Effects of antibody Fv edits on predicted binding to a biotin attachment protein

The target was a biotin attachment protein from Pseudomonadota.

Target sequence: MTDVKIADDLWDDDRQAVITSWSYDDGTLVRKGDAIAEIMVEKAQLEIVAPASGILRIREHEDAVVSRGAVIATIE

Starting Fv, with heavy (HC) and light (LC) chains each numbered sequentially: VH: QVQLVQSGAEVKKPGASVKVSCKAFGYTFTSLAIHWVRQAPGQGLEWVGWIMPEIGVANYAQKFQGRVTMTRDTSISTAYMELSRLRSDDTAVYYCARVQSRYSSFYIWGQGTMVTVSS VL: DIQMTQSPSSVSASVGDRVTIACRASESRSRNLNWYQQRPGKAPQLLIYAASTLQSGVPSRFSGSGSGTDFTLTINSLQPEDFATYYCQQKHGASYTFGGGTKLEIK

Folding the sequences together gives this model.
Amino acid sequence: MTDVKIADDLWDDDRQAVITSWSYDDGTLVRKGDAIAEIMVEKAQLEIVAPASGILRIREHEDAVVSRGAVIATIE
Amino acid sequence: QVQLVQSGAEVKKPGASVKVSCKAFGYTFTSLAIHWVRQAPGQGLEWVGWIMPEIGVANYAQKFQGRVTMTRDTSISTAYMELSRLRSDDTAVYYCARVQSRYSSFYIWGQGTMVTVSS
Amino acid sequence: DIQMTQSPSSVSASVGDRVTIACRASESRSRNLNWYQQRPGKAPQLLIYAASTLQSGVPSRFSGSGSGTDFTLTINSLQPEDFATYYCQQKHGASYTFGGGTKLEIK
């Protein structure tokens, strides 16, 4: 089981982001490096990639407000 | 009961700006995005953008990028849309709507605000 | 932006008729297709979400179907209150798009 975290260095302060979309449904098989979510911090749209291959388990839904370092999903 | 109540009709000249308000009742204002959708007379619905009130992050349709600003005041549960450099083809009814996030659907709509841009 | 094409743009029908309205998205990876009804002078109202699920309070004569890029709204046994304009809508990434609308008029 691998956590999908919003990397602490994606932006340089403690502003929060909105998860704007998930590219795959909960329970879908994903591969390491797949773009699995998009988030928005102010005006910047950023891509979150799968850190490992496995079954995606979404923990934070679209439109959720999240911080750097948040676990937004797991990969089993 | 959940509802969205918008500010009254506006008449503007070309080149001006307009700011429309949308006050939320009956739910936690910060928890769901507020969208703006417009409709010119006799025309279809056109999505303008959204704001997430909790943190003030907004996203705009490409057509309005650079002319629209969406803001909110969480202390009075009110979202705002400001459209600048108005032209006659901005004449429309402007609706605010709350998204049903799971399905990306517009469940609750404001009553609409008519904005008329004329010389 | 993603394009949503509705057809027909208008249709004339009588009370009791069956009407089918089509919506086509320009990309197959769009999420959740929703349908709205708008009566003259009123705000739109959510009719169907997730392609086929009726919003609470919507009569069973309405149904939605489709997947991918092609979706339909069907109204069985039209009633006088069904004469309105219908819009489809999807989310594409952080953006949202409406179809051009289908005006349903009494014959």

All structures and changes in binding were predicted by computer, not measured in the laboratory.

Step 1. HC I55L was applied to the starting design, the first reference. The isoleucine, in CDR-H2, lay against target Q16, A17, V18 and V65. The edit was predicted to be severely damaging, and the complex could no longer be modelled reliably. Leucine matches isoleucine in size and hydrophobicity but branches farther from the backbone, so this patch was probably sensitive to shape.

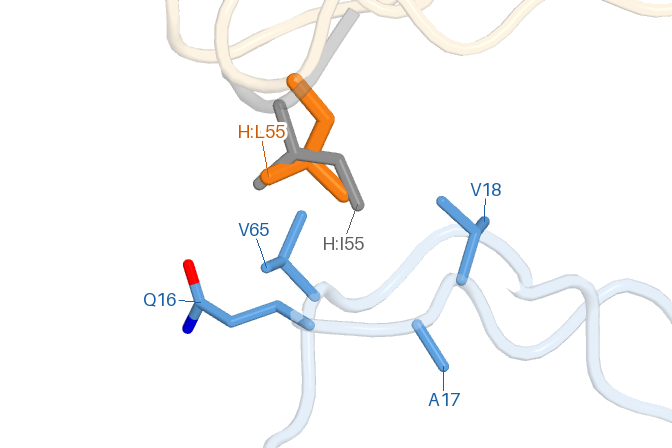
HC I55L beside target Q16, A17, V18 and V65, with the old side chain in gray, the new one in orange and target residues in blue. In every panel, a dashed line is a polar contact in that particular model; the description keeps to bonds found in a majority of the models.

Step 2. HC W50Q, HC I55N and LC R31Q were combined. HC W50 rested on target T20 and M40, and HC I55 on the patch around target V18. LC R31, in CDR-L1, hydrogen-bonded to the target W22 backbone and formed salt bridges with target D25 and E62. Together the edits were predicted to be highly damaging, and no dependable pose emerged. Losing two hydrophobic side chains and a positive charge plausibly contributed, but the effects could not be separated.

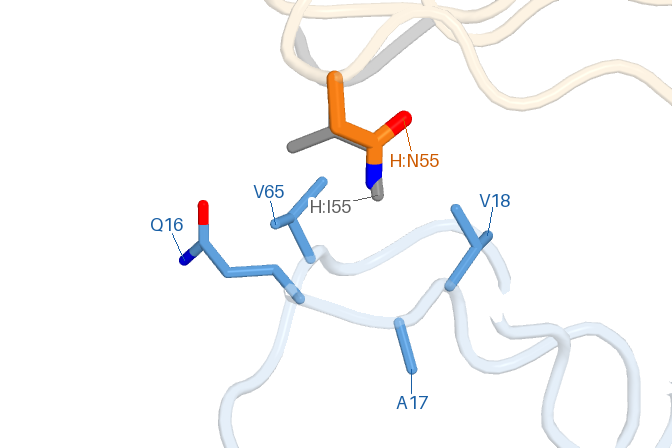
HC I55N with target Q16, A17, V18 and V65, the variant superimposed on the earlier design's pose.

Step 3. LC R31K replaced the arginine that engaged target W22, D25 and E62. It was predicted to be tolerated, and the reference was unchanged. Lysine kept the backbone hydrogen bond and the salt bridge to target E62, but not the bridge to D25. A smaller cationic group apparently sufficed beside these acidic loops.

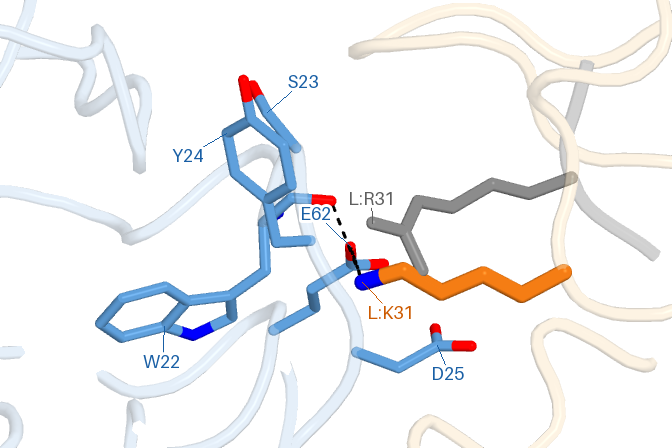
LC R31K with target W22, S23, Y24, D25 and E62.

Step 4. HC E54K reversed the charge of a CDR-H2 residue lying against target V65. The predicted effect was neutral, so the edit was not kept. Lysine made the same contact, which suggested that the valine met the aliphatic stem of either side chain with little regard to charge.

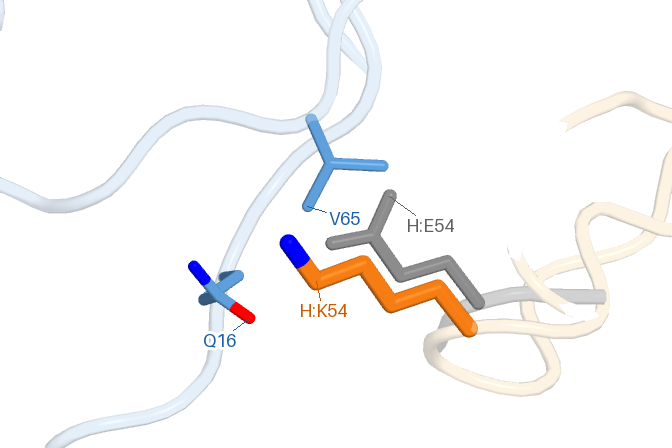
HC E54K with target Q16 and V65.

Step 5. HC E54I, V57R and N59Y were made together in CDR-H2. HC E54 touched target V65, HC V57 touched target V18 and M40, and HC N59 also touched M40. The set was predicted to be severely damaging and gave no trustworthy model of the complex. Arginine and tyrosine may have crowded the hydrophobic surface around target M40, although no single edit could be blamed.

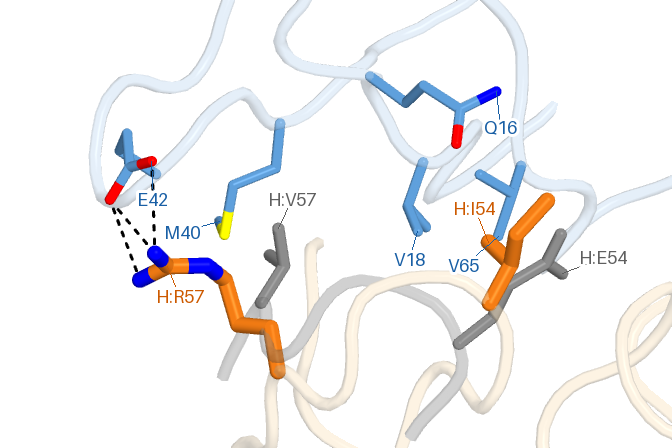
HC V57R and E54I with target Q16, V18, M40, E42 and V65.

Step 6. HC E54K, HC A58V and LC R31K were combined. HC E54 lay on target V65, HC A58 grazed target M40 and E42, and LC R31 engaged target W22, D25 and E62. The variant was predicted to be tolerated but did not displace the reference. HC K54 stayed on target V65, HC V58 brushed target M40, and LC K31 only grazed target D25. The polar contacts of LC position 31 therefore seemed dispensable in this setting.

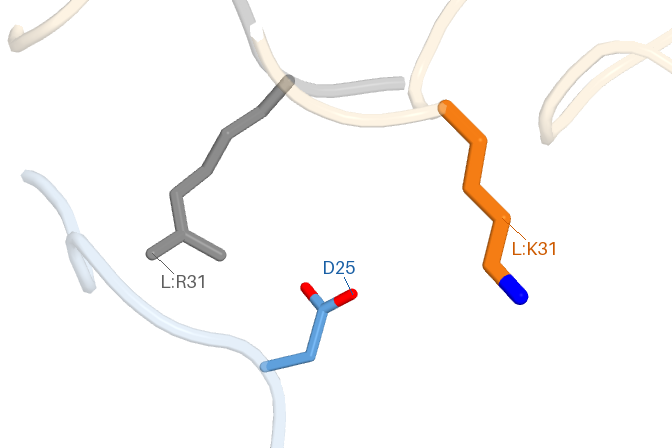
LC R31K with target D25, the old binder superimposed on the new pose.

Step 7. HC A33P altered a CDR-H1 residue with no consistent target contact. The edit was predicted to be advantageous, and this design became the reference. Proline packed against target D63, which HC S101 in CDR-H3 already touched and hydrogen-bonded. The ring probably filled space that alanine could not reach, and may also have stiffened the loop.

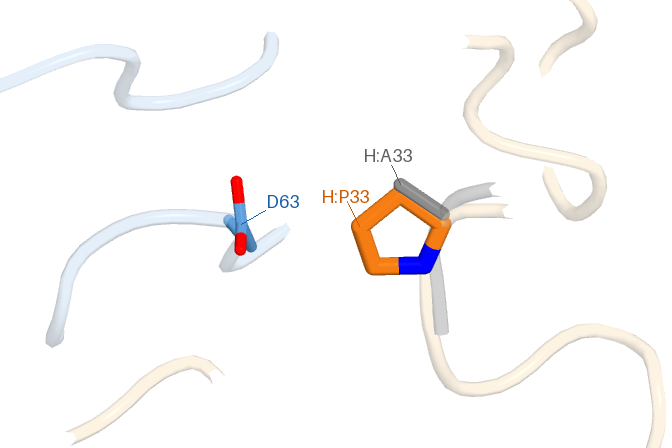
HC A33P with target D63.

Step 8. HC I55L was joined by LC G93A and Y96N in CDR-L3. HC I55 covered target Q16, A17, V18 and V65, LC G93 skimmed target T20 and S21, and LC Y96 skimmed target D63. The combination was predicted to be damaging and was dropped. HC L55 lost target V18, LC A93 made only glancing contacts, and LC N96 made no stable ones. Elsewhere, HC V57 exchanged target V18 for E42, and HC S101 lost target D63. New contacts of HC W50 with target V18 and HC R102 with target H61 evidently did not compensate. Step 1 made leucine a plausible contributor, but it was not isolated here.

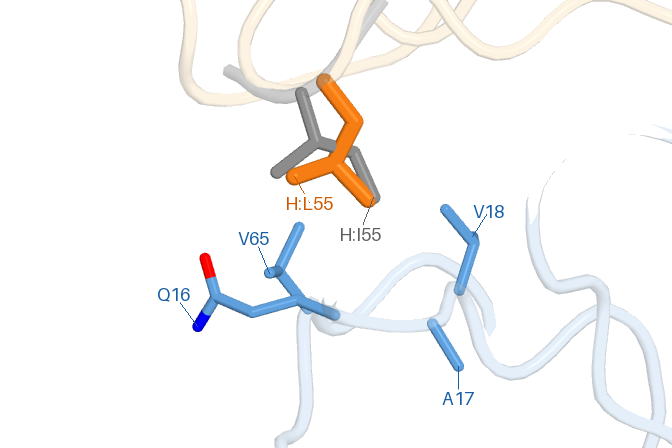
HC I55L with target Q16, A17, V18 and V65.

Step 9. HC W50N replaced the CDR-H2 tryptophan, which in this reference rested on target T20. The prediction was of severe damage, and the edit was discarded. No reliable pose remained, as in step 2, where this position also held an amide. A small polar side chain probably could not substitute for the broad indole face against the target's strands.

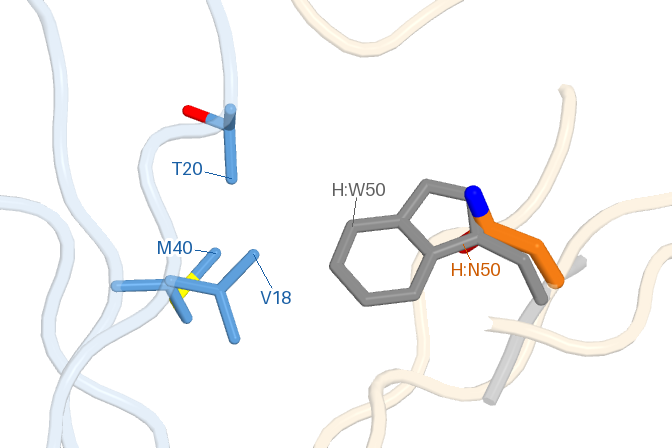
HC W50N with target V18, T20 and M40.

Step 10. LC K91H changed a CDR-L3 lysine that hydrogen-bonded to the target T20 backbone and formed a salt bridge with target E62. This was predicted to be highly damaging, and lysine was retained. Histidine only brushed target T20, S21 and E62. HC V57 lost target V18 and HC S101 lost target D63, while HC W50 gained target M40 and HC R102 gained target H61. Being shorter and mostly uncharged, histidine likely failed to anchor the loop and let the interface shift.

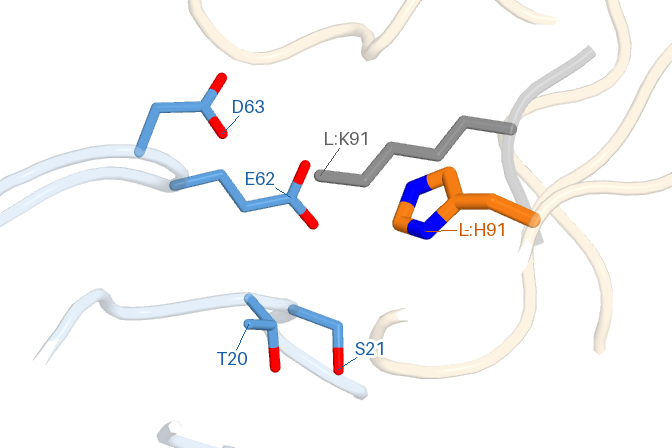
LC K91H with target T20, S21, E62 and D63.

Step 11. LC R31K was made in the reference carrying HC P33, where the arginine held only a salt bridge to target D25. The exchange was predicted to be neutral and was not adopted. Lysine instead paired with target E62 and hydrogen-bonded to the target W22 backbone, apparently an even trade.

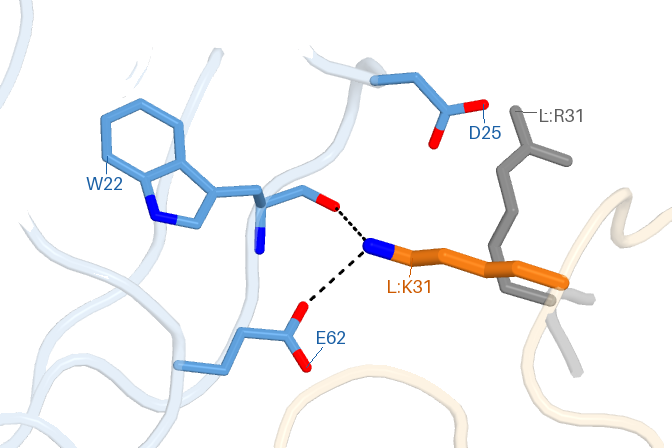
LC R31K with target W22, D25 and E62.

Step 12. HC L32H replaced a CDR-H1 leucine that had no persistent contact with the target. Predicted to be advantageous, the edit joined HC A33P in the reference. Histidine had no persistent contact either, so the contacts did not explain the gain. An indirect effect on loop conformation was possible.

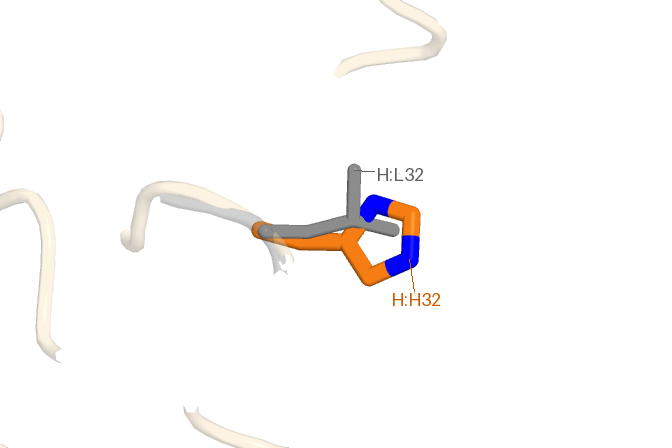
HC L32H, with no target residue near enough to be drawn.

Step 13. HC I34V, E54K and A58T were introduced together. HC I34, in CDR-H1, had no regular target contact, HC E54 lay on target V65, and HC A58 grazed target M40. The set was predicted to be advantageous, and all three edits entered the reference. HC V34 still lacked a regular contact, HC K54 kept target V65, and HC T58 lightly touched target M40 and E42. HC W50 regained packing on target M40, which may have reflected better seating of CDR-H2. No edit could be credited individually, and HC E54K alone had been neutral in the starting design.

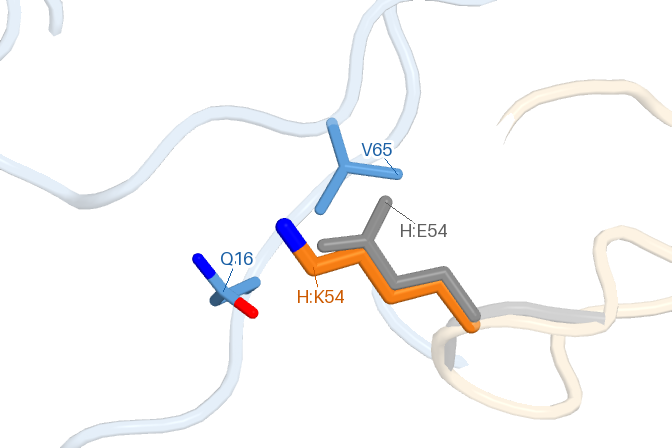
HC E54K with target Q16 and V65.

Step 14. LC R31K was applied to the updated reference, whose arginine still paired with target D25. It was predicted to be tolerated, and the reference kept arginine. Lysine formed a salt bridge with target E62 instead, again suggesting that either acidic partner would serve.

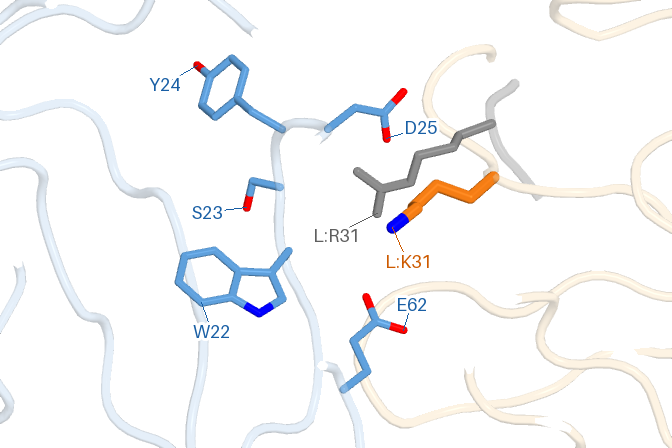
LC R31K with target W22, S23, Y24, D25 and E62.

Step 15. HC N59D placed a negative charge on the CDR-H2 residue that lay against target M40. The edit was predicted to be damaging and was not carried forward. Aspartate still touched M40, but HC W50 exchanged that target residue for V18, LC A94 lost target T20, and LC R31 lost its salt bridge to target D25. Since the side chain barely changed in size, charge was the likely cause: a carboxylate is costly to bury against methionine and may have been repelled by the acidic target.

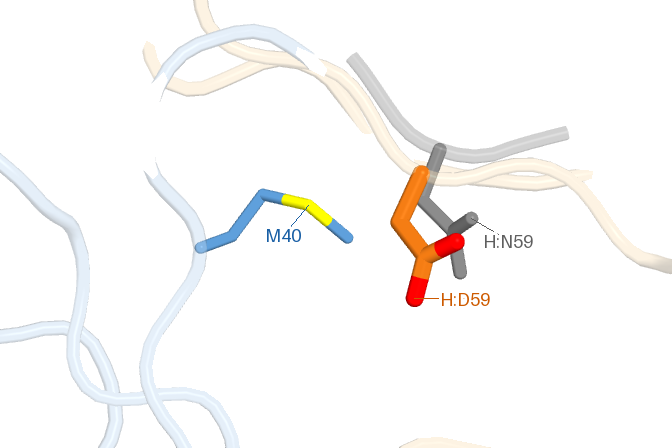
HC N59D with target M40.

The best design came from step 13 and carried HC L32H, A33P, I34V, E54K and A58T, with the LC unchanged. Together these edits were predicted to be strongly advantageous over the start, and the interface was modelled with confidence.

Final design: VH: QVQLVQSGAEVKKPGASVKVSCKAFGYTFTSHPVHWVRQAPGQGLEWVGWIMPKIGVTNYAQKFQGRVTMTRDTSISTAYMELSRLRSDDTAVYYCARVQSRYSSFYIWGQGTMVTVSS VL: DIQMTQSPSSVSASVGDRVTIACRASESRSRNLNWYQQRPGKAPQLLIYAASTLQSGVPSRFSGSGSGTDFTLTINSLQPEDFATYYCQQKHGASYTFGGGTKLEIK

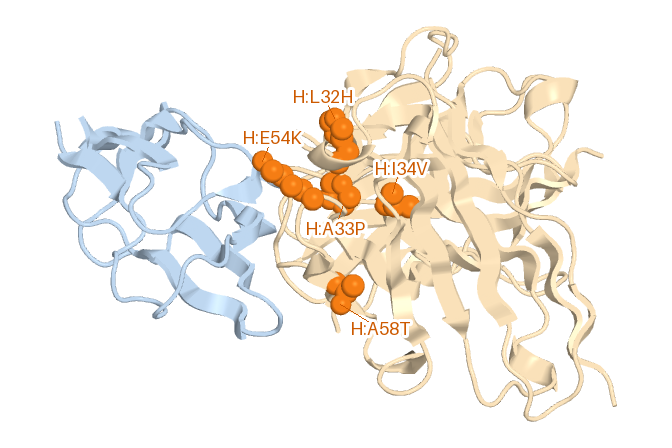
The whole final complex, with the target in pale blue, the binder in pale orange and side chains that differ from the start as orange spheres.

Overall, the predictions favored a closely fitted, largely hydrophobic CDR-H2 over target V18, T20, M40 and V65. This meant a large aromatic at HC 50, isoleucine at HC 55 and a neutral amide at HC 59, supported by HC M52, HC V57 and LC A94, none of which was varied alone. They also favored a long cationic side chain at LC 91 to reach target E62 and the T20 backbone, and proline at HC 33 to join HC S101 on target D63. Histidine was preferred at HC 32 for reasons the contacts did not reveal. HC 54 accepted glutamate or lysine, and LC 31 arginine or lysine. The predictions argued against leucine at HC 55, a small amide at HC 50, histidine at LC 91, aspartate at HC 59 and, less certainly, added bulk at HC 57 and 59.